Nanobody design against a Methanospirillum protein adenylyltransferase

Target, the protein adenylyltransferase (possibly a single domain of it): MTSAIKSEEIFSTLHHSLNVVKERYHVDKLALFGSRARGDAHDDSDIDILVDFAPGADLLDLSGLKLYYEDIFGRTVDVVPRRAIRQELREAILADAIEI

Starting nanobody, numbered sequentially along the chain: QVQLQESGGGSVQAGGSLTLSCAASGYTSSIIEMGWFRQAPGKENEGVAAIITPISRTTYADSVKGRFTISRDNAKDTVYLRMNSLKPEDTAIYYCASSPIPRGLSGGYDYWGQGTQVTVSS

Predicted structure:
């Protein structure tokens, strides 16, 4: 059963963890996007994180970052690299994104 | 570099209550989880309760569920363990721990306090 998580708690978590994930997973920048960023999420909505990776990052960094936040939030977290956004979705995602 | 200081330990009779505090200092902005652990004489260290601090998500050992409550002060880098309905088997040194990574009750936390004694007499 999924616990309710408020958007402000998500933002706080991303801010607190930013330095850790930069060091451990070669993260440059994080943003929240999707329904959580728009403010129309339900308590059990997915958490969608947009990531810019620093040079040298690999697929282990992506999977590690996903697992790190899933451990923290206790639910599915979608981590999407900025350069992996499909062309037809790019404008909508970037319009809603809130930088951390 | 995180420092942790426990307080609130002492002696009580069975059925009594105590509240432990753990004050964190130093680079506290890196803390994602804080936990309470205990070690009774002749026994291994065991996890008691843990909290993912930014979202206040809690985990408890089965042996204390319903009797102990972990909480934090939103304005301070302090967590508490409220222990009710204490039993002689709760007698132990209680340790506070912190980590920038979720660890739950399994141990492996990065920073530890010196411990505070809790003694529950029958």
């Amino acid at each position: 059963m999924t616990s309710a998580i408020k958007s402000e708690e998500i933002f706080s978590t991303l801010h607190h963890s930013l330095n850790v994930v930069k060091e451990r997973y070669h993260v440059d920048k994080l943003a929240l996007f999707g329904s959580r960023a728009r403010g129309d999420a339900h308590d059990d909505s997915d958490i969608d994180i947009l990531v810019d990776f620093a040079p040298g990052a690999d697929l282990l960094d992506l999977s590690g970052l996903k697992l790190y936040y899933e451990d923290i939030f206790g639910r599915t977290v979608d981590v999407v690299p900025r350069r992996a956004i499909r062309q037809e979705l790019r404008e909508a995602i970037l319009a809603d994104a809130i930088e951390i | 570099q995180v420092q942790l200081q426990e307080s609130g330990g002492g002696s009580v009779q069975a059925g009594g209550s105590l509240t432990l505090s753990c004050a964190a200092s130093g680079y506290t902005s890196s803390i994602i989880e804080m936990g309470w652990f205990r070690q009774a004489p002749g026994k291994e260290n065991e996890g008691v309760a843990a909290i993912i601090t930014p979202i206040s998500r809690t985990t408890y050992a089965d042996s204390v569920k319903g009797r102990f409550t972990i909480s934090r002060d939103n304005a301070k880098d302090t967590v508490y363990l409220r222990m009710n309905s204490l039993k002689p088997e709760d007698t132990a040194i209680y340790y506070c721990a912190s980590s920038p990574i979720p660890r739950g009750l399994s141990g492996g936390y990065d920073y530890w306090g010196q411990g505070t004694q809790v003694t529950v007499s029958s």

All structures and binding effects described here came from prediction rather than measurement.

Step 1. P54S, placed in the starting nanobody, seemed unfavorable to predicted binding. P54, in the binder's CDR2, had rested against T13 on a target helix. With serine there, no reliable binding arrangement emerged. Proline offers a small nonpolar ring and restricts the backbone, so serine may have cost both the contact and some of the loop's shape.

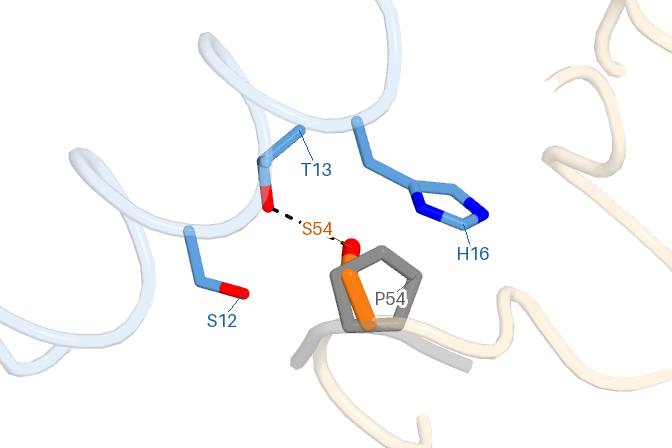
P54S near target S12, T13 and H16, with the old side chain in gray, the new one in orange and target residues in blue. The close-ups each come from a single predicted structure, whose polar contacts are dashed; a bond that most other predictions lack is treated as absent in the text.

Step 2. I52N and I55N were examined together, and the predicted call was sharply reduced binding. In the parent sequence, these CDR2 isoleucines met the target's I72 (lightly, from I52) and its E9 and F73 (from I55). The variant could not be placed on the target with confidence. Asparagine's polar amide is probably a poor partner for the hydrophobic I72 and F73, although the loss could not be assigned to either mutation alone.

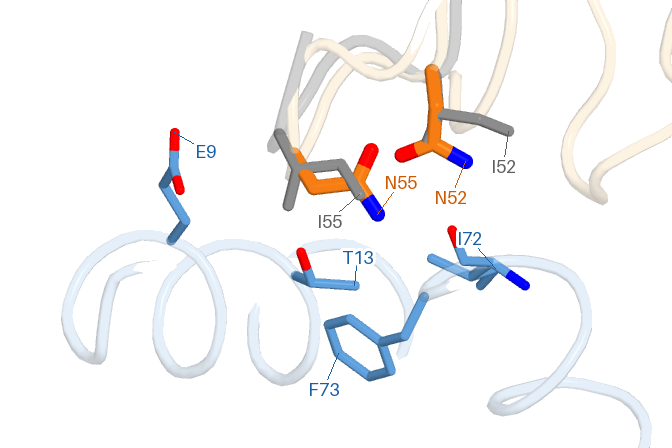
I52N and I55N laid onto the parent's pose, with target E9, T13, I72 and F73.

Step 3. With R57D present, the binder's hold on the target was predicted to loosen greatly. R57 in CDR2 had hydrogen-bonded to the backbone of target D71 and I72, near the end of a helix, and the variant had no dependable pose. Arginine is long and can donate hydrogen bonds to backbone carbonyls. Aspartate is short, cannot normally donate them, and may also have been repelled by D71.

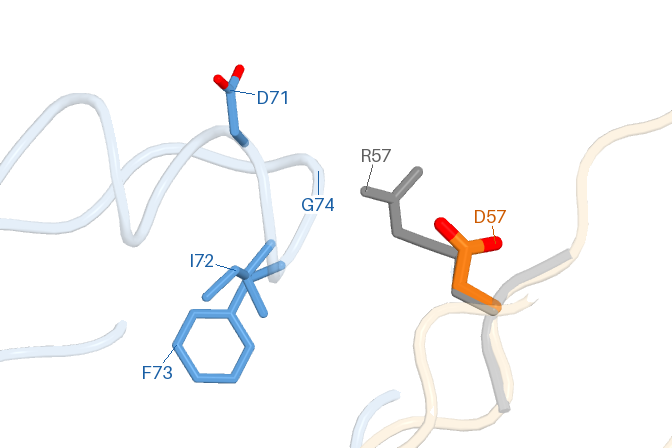
R57D laid onto the parent's pose, with target D71, I72, F73 and G74.

Step 4. Given I55R, the variant was expected to fall far short of the parent sequence in binding. The binder's I55 had lain against target E9 and F73, and with arginine the complex became uncertain. A positive charge might have paired with E9, but the result suggested that a compact hydrophobic fit against F73 mattered more.

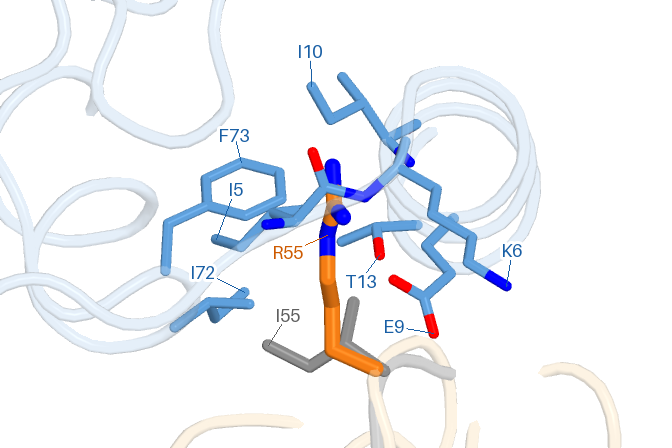
I55R laid onto the parent's pose, with target I5, K6, E9, I10, T13, I72 and F73.

Step 5. S29T with P102F was likely very detrimental to binding, relative to the parent sequence. S29 in CDR1 had only grazed target H16, whereas P102 in CDR3 had sat against target Y68, D71 and I72. No trustworthy placement was found for the variant. A rigid aromatic ring may have fitted poorly in the proline's place, but the effect of S29T was not separated from it.

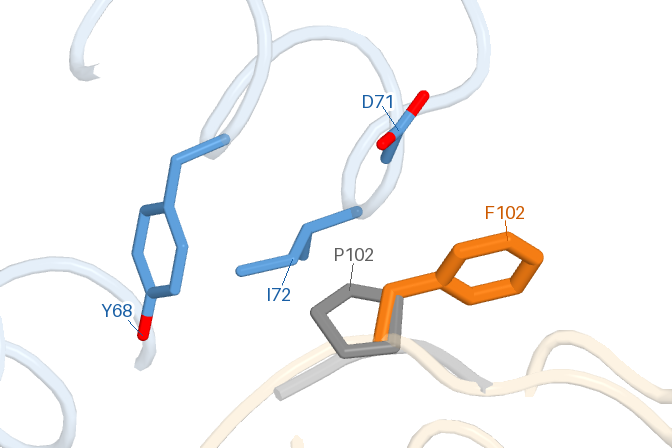
P102F with target Y68, D71 and I72.

Step 6. I101Q and P102M, placed together in the parent sequence, appeared strongly unfavorable to predicted binding. In CDR3, I101 had leaned on target R24 and Y68, and P102 on Y68, D71 and I72. The variant settled into no clear binding mode. Glutamine made position 101 polar, while methionine removed the proline's rigidity without offering a charge to D71. Either change could have been responsible.

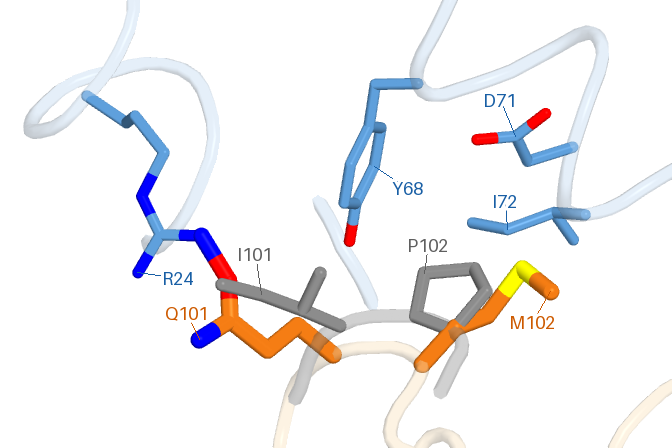
I101Q and P102M with target R24, Y68, D71 and I72.

Step 7. I101F and P102R were examined as a pair, and the predicted call was enhanced binding. F101 kept the isoleucine's contacts with target R24 and Y68 and also reached V20. R102 gave up the proline's contact with Y68, stayed against D71 and I72, and formed a salt bridge with D71. Elsewhere, the binder's P54 gained contact with target S12, and R57 added a hydrogen bond to the backbone of target F73. A broader hydrophobic side chain and a complementary charge plausibly suited this surface, though neither mutation was tested alone. Both were carried forward in the new parent sequence.

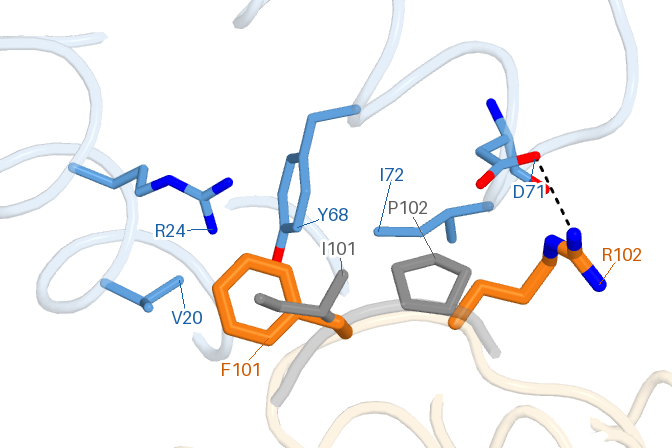
I101F and P102R with target V20, R24, Y68, D71 and I72.

Step 8. With I55V present, the binder's modelled grip on the target weakened greatly. Isoleucine had contacted target E9 and F73, while the valine variant yielded no convincing complex. Valine is also hydrophobic and branched but is one carbon shorter, so the site seemed to need reach as well as nonpolar character.

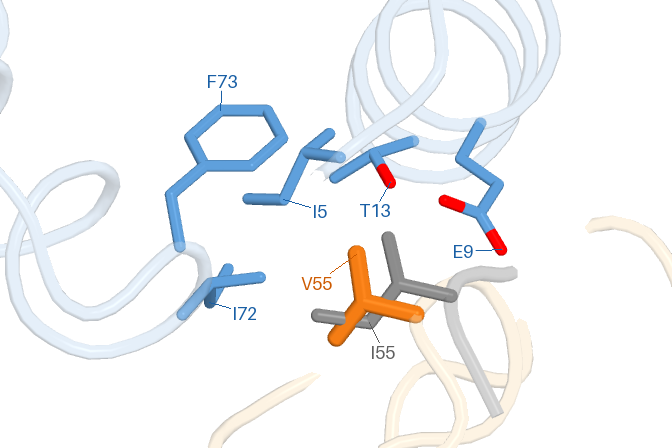
I55V with target I5, E9, T13, I72 and F73.

Step 9. Given S29N, the variant was expected to surpass the parent sequence in binding the target. At this CDR1 position, serine and asparagine both merely brushed target H16, so the contacts did not explain the gain. S29N was kept in the parent sequence.

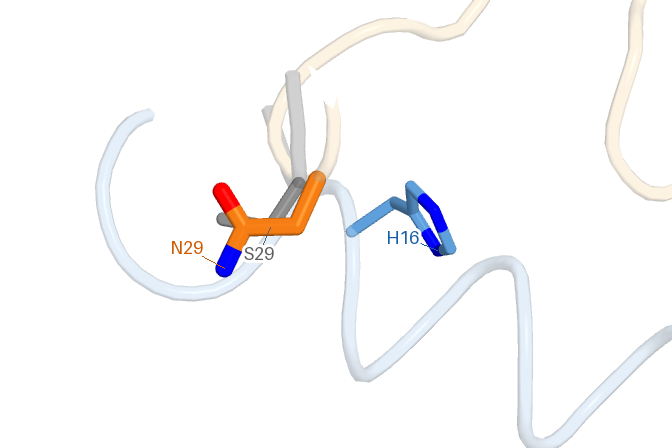
S29N with target H16.

Step 10. S30D was likely about neutral for binding, relative to the parent sequence. S30 in CDR1 had made only slight contact with target H16. D30 formed a hydrogen bond to target N19, but the binder's Y27 lost its own bond to that residue. One partner for N19 apparently replaced another with no net benefit, and S30 was retained.

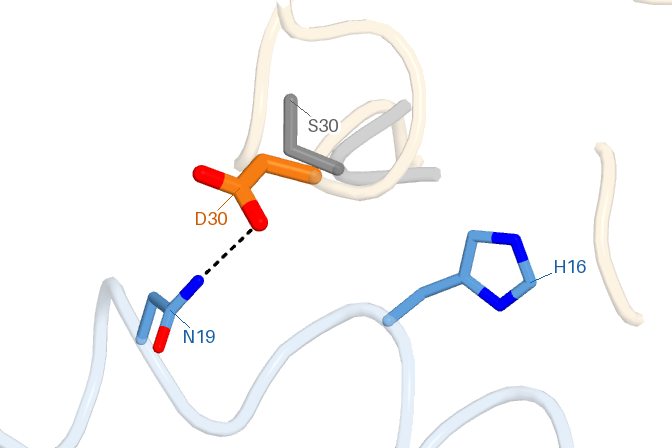
S30D with target H16 and N19.

Step 11. I55V, now placed in the parent sequence carrying N29, seemed highly unfavorable to predicted binding. The isoleucine had still been lying against target E9 and F73, and the variant again lacked a reliable pose. The change in CDR1 had apparently not made up for a shorter side chain in CDR2.

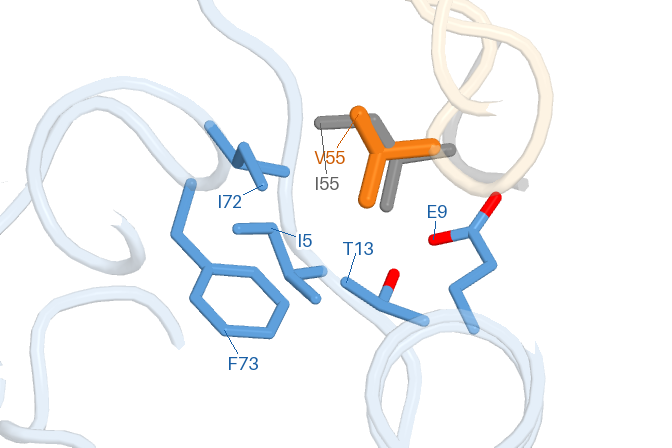
I55V in the N29 background, with target I5, E9, T13, I72 and F73.

Step 12. For S30R combined with I32P, the predicted call was much weaker binding. S30 had been at the fringe of target H16, but I32, also in CDR1, had nestled against H16, S17 and I72. The variant's position on the target could not be resolved. Proline may have removed that contact and distorted the loop, although a contribution from the bulky, charged R30 could not be excluded.

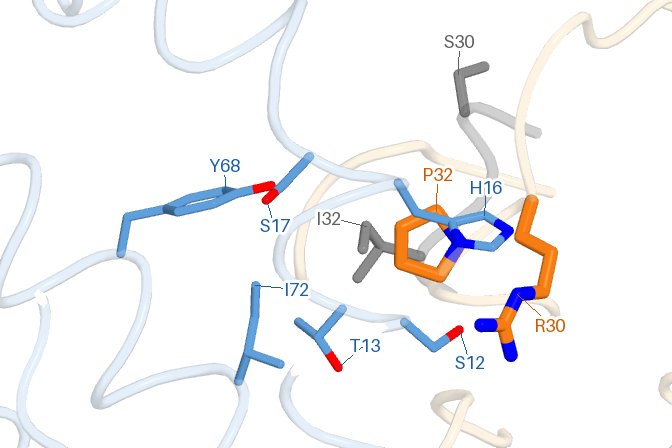
S30R and I32P laid onto the parent's pose, with target S12, T13, H16, S17, Y68 and I72.

Step 13. With T58I present, the binder's hold on the target was predicted to tighten. Neither threonine nor isoleucine at this CDR2 position touched the target consistently, so the contacts offered no explanation. An indirect effect on the loop bearing R57 was possible but not shown. T58I joined the parent sequence.

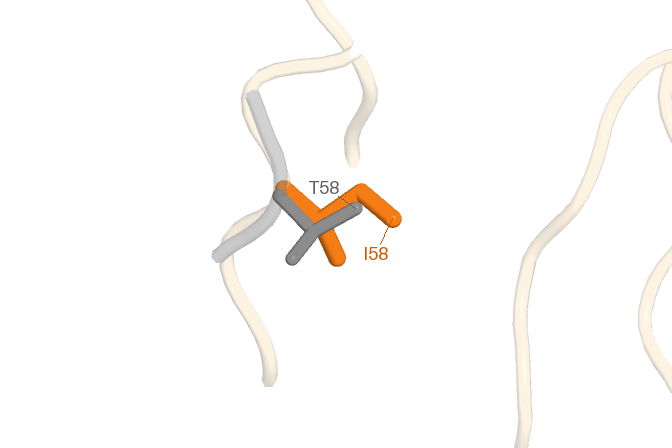
T58I, with no target residue close enough to be drawn.

Step 14. Given I31L, the variant was expected to bind far less well than the parent sequence. Both side chains at this CDR1 position only skimmed target H16, and the binder's I55 even gained a contact with target I5. These contacts did not account for the loss. Leucine branches farther from the backbone than isoleucine, which might have changed how the loop was supported.

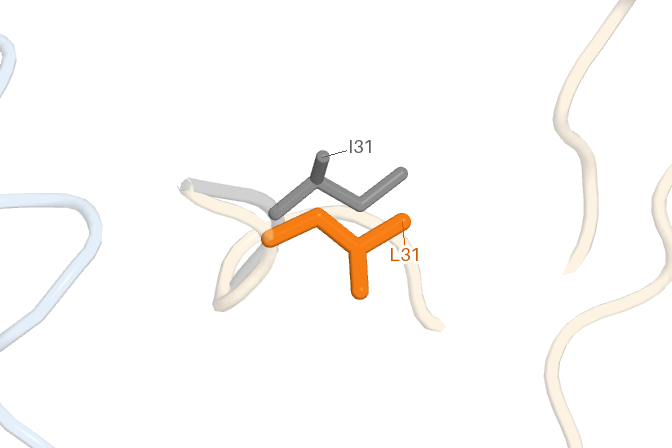
I31L, with no target residue close enough to be drawn.

Step 15. I55V, made in the parent sequence that now included I58, was likely detrimental to binding. The drop was clear, though smaller than in steps 8 and 11, and this time a bound arrangement could be read. V55 remained against target F73 but lost the isoleucine's contact with E9, consistent with a side chain too short to span both.

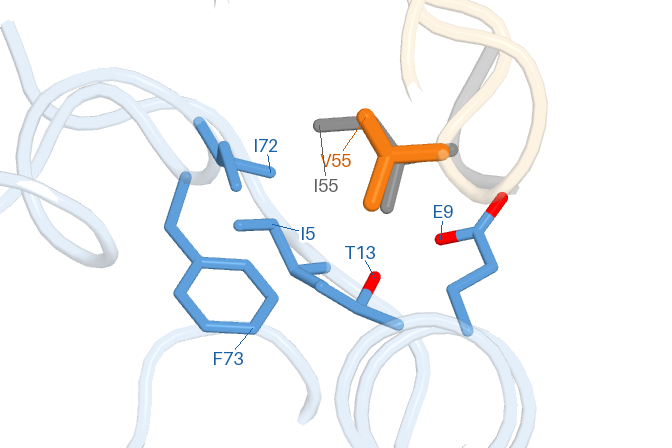
I55V in the I58 background, with target I5, E9, T13, I72 and F73.

Step 16. P54F and I55V, placed together in the parent sequence, appeared unfavorable to predicted binding. P54 had contacted target S12 and T13, whereas F54 kept S12 and exchanged T13 for H16. V55 touched target I5 and F73 but not E9, and the binder's R57 came to rest against F73. Since I55V alone had also been unfavorable, P54F could not be blamed, but its new contact did not rescue the variant.

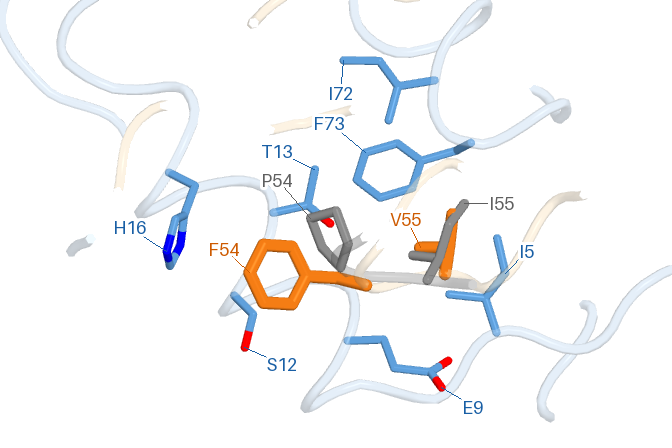
P54F and I55V with target I5, E9, S12, T13, H16, I72 and F73.

The best design overall was the one from step 13, carrying S29N, T58I, I101F and P102R. It was predicted to bind far better than the starting nanobody, with moderate confidence in the modelled interface.

Final nanobody: QVQLQESGGGSVQAGGSLTLSCAASGYTNSIIEMGWFRQAPGKENEGVAAIITPISRITYADSVKGRFTISRDNAKDTVYLRMNSLKPEDTAIYYCASSPFRRGLSGGYDYWGQGTQVTVSS

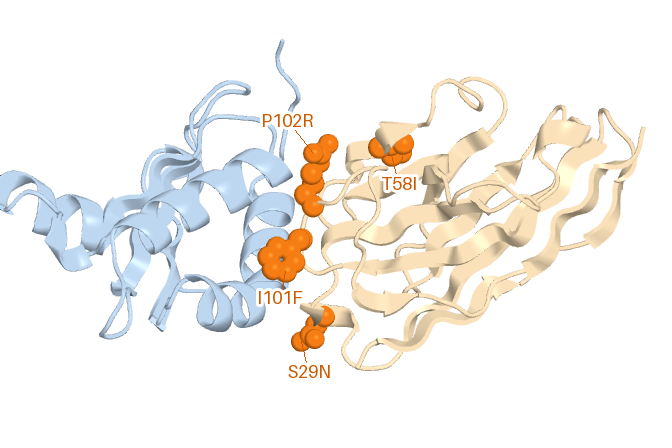
The whole final complex, with the target in pale blue, the binder in pale orange and side chains that differ from the start as orange spheres.

For this largely helical site, the predictions favored hydrophobic contacts combined with well-placed arginines. In CDR3, the preferred pair was an aromatic F101 against target V20, R24 and Y68 and a positive R102 paired with target D71. Beside them, P100 contacted target V20 and made a backbone hydrogen bond to Y68. In CDR2, the predictions favored proline at 54 against target S12 and T13, isoleucine at 55 spanning E9 and F73, and arginine at 57 bonding to the backbone of D71 and I72. The binder's I32 and I52 supplied nonpolar contact with target I72, and I32 also met H16 and S17. N29 and I58 were favored for reasons the contacts did not reveal.

The predictions argued against shortening or charging position 55, putting serine at 54 or an acid at 57, and exchanging I31 for leucine. Polar replacements at 52 and 101, proline at 32, and phenylalanine or methionine at 102 also fared poorly, but were seen only alongside other mutations, so those cautions were less certain.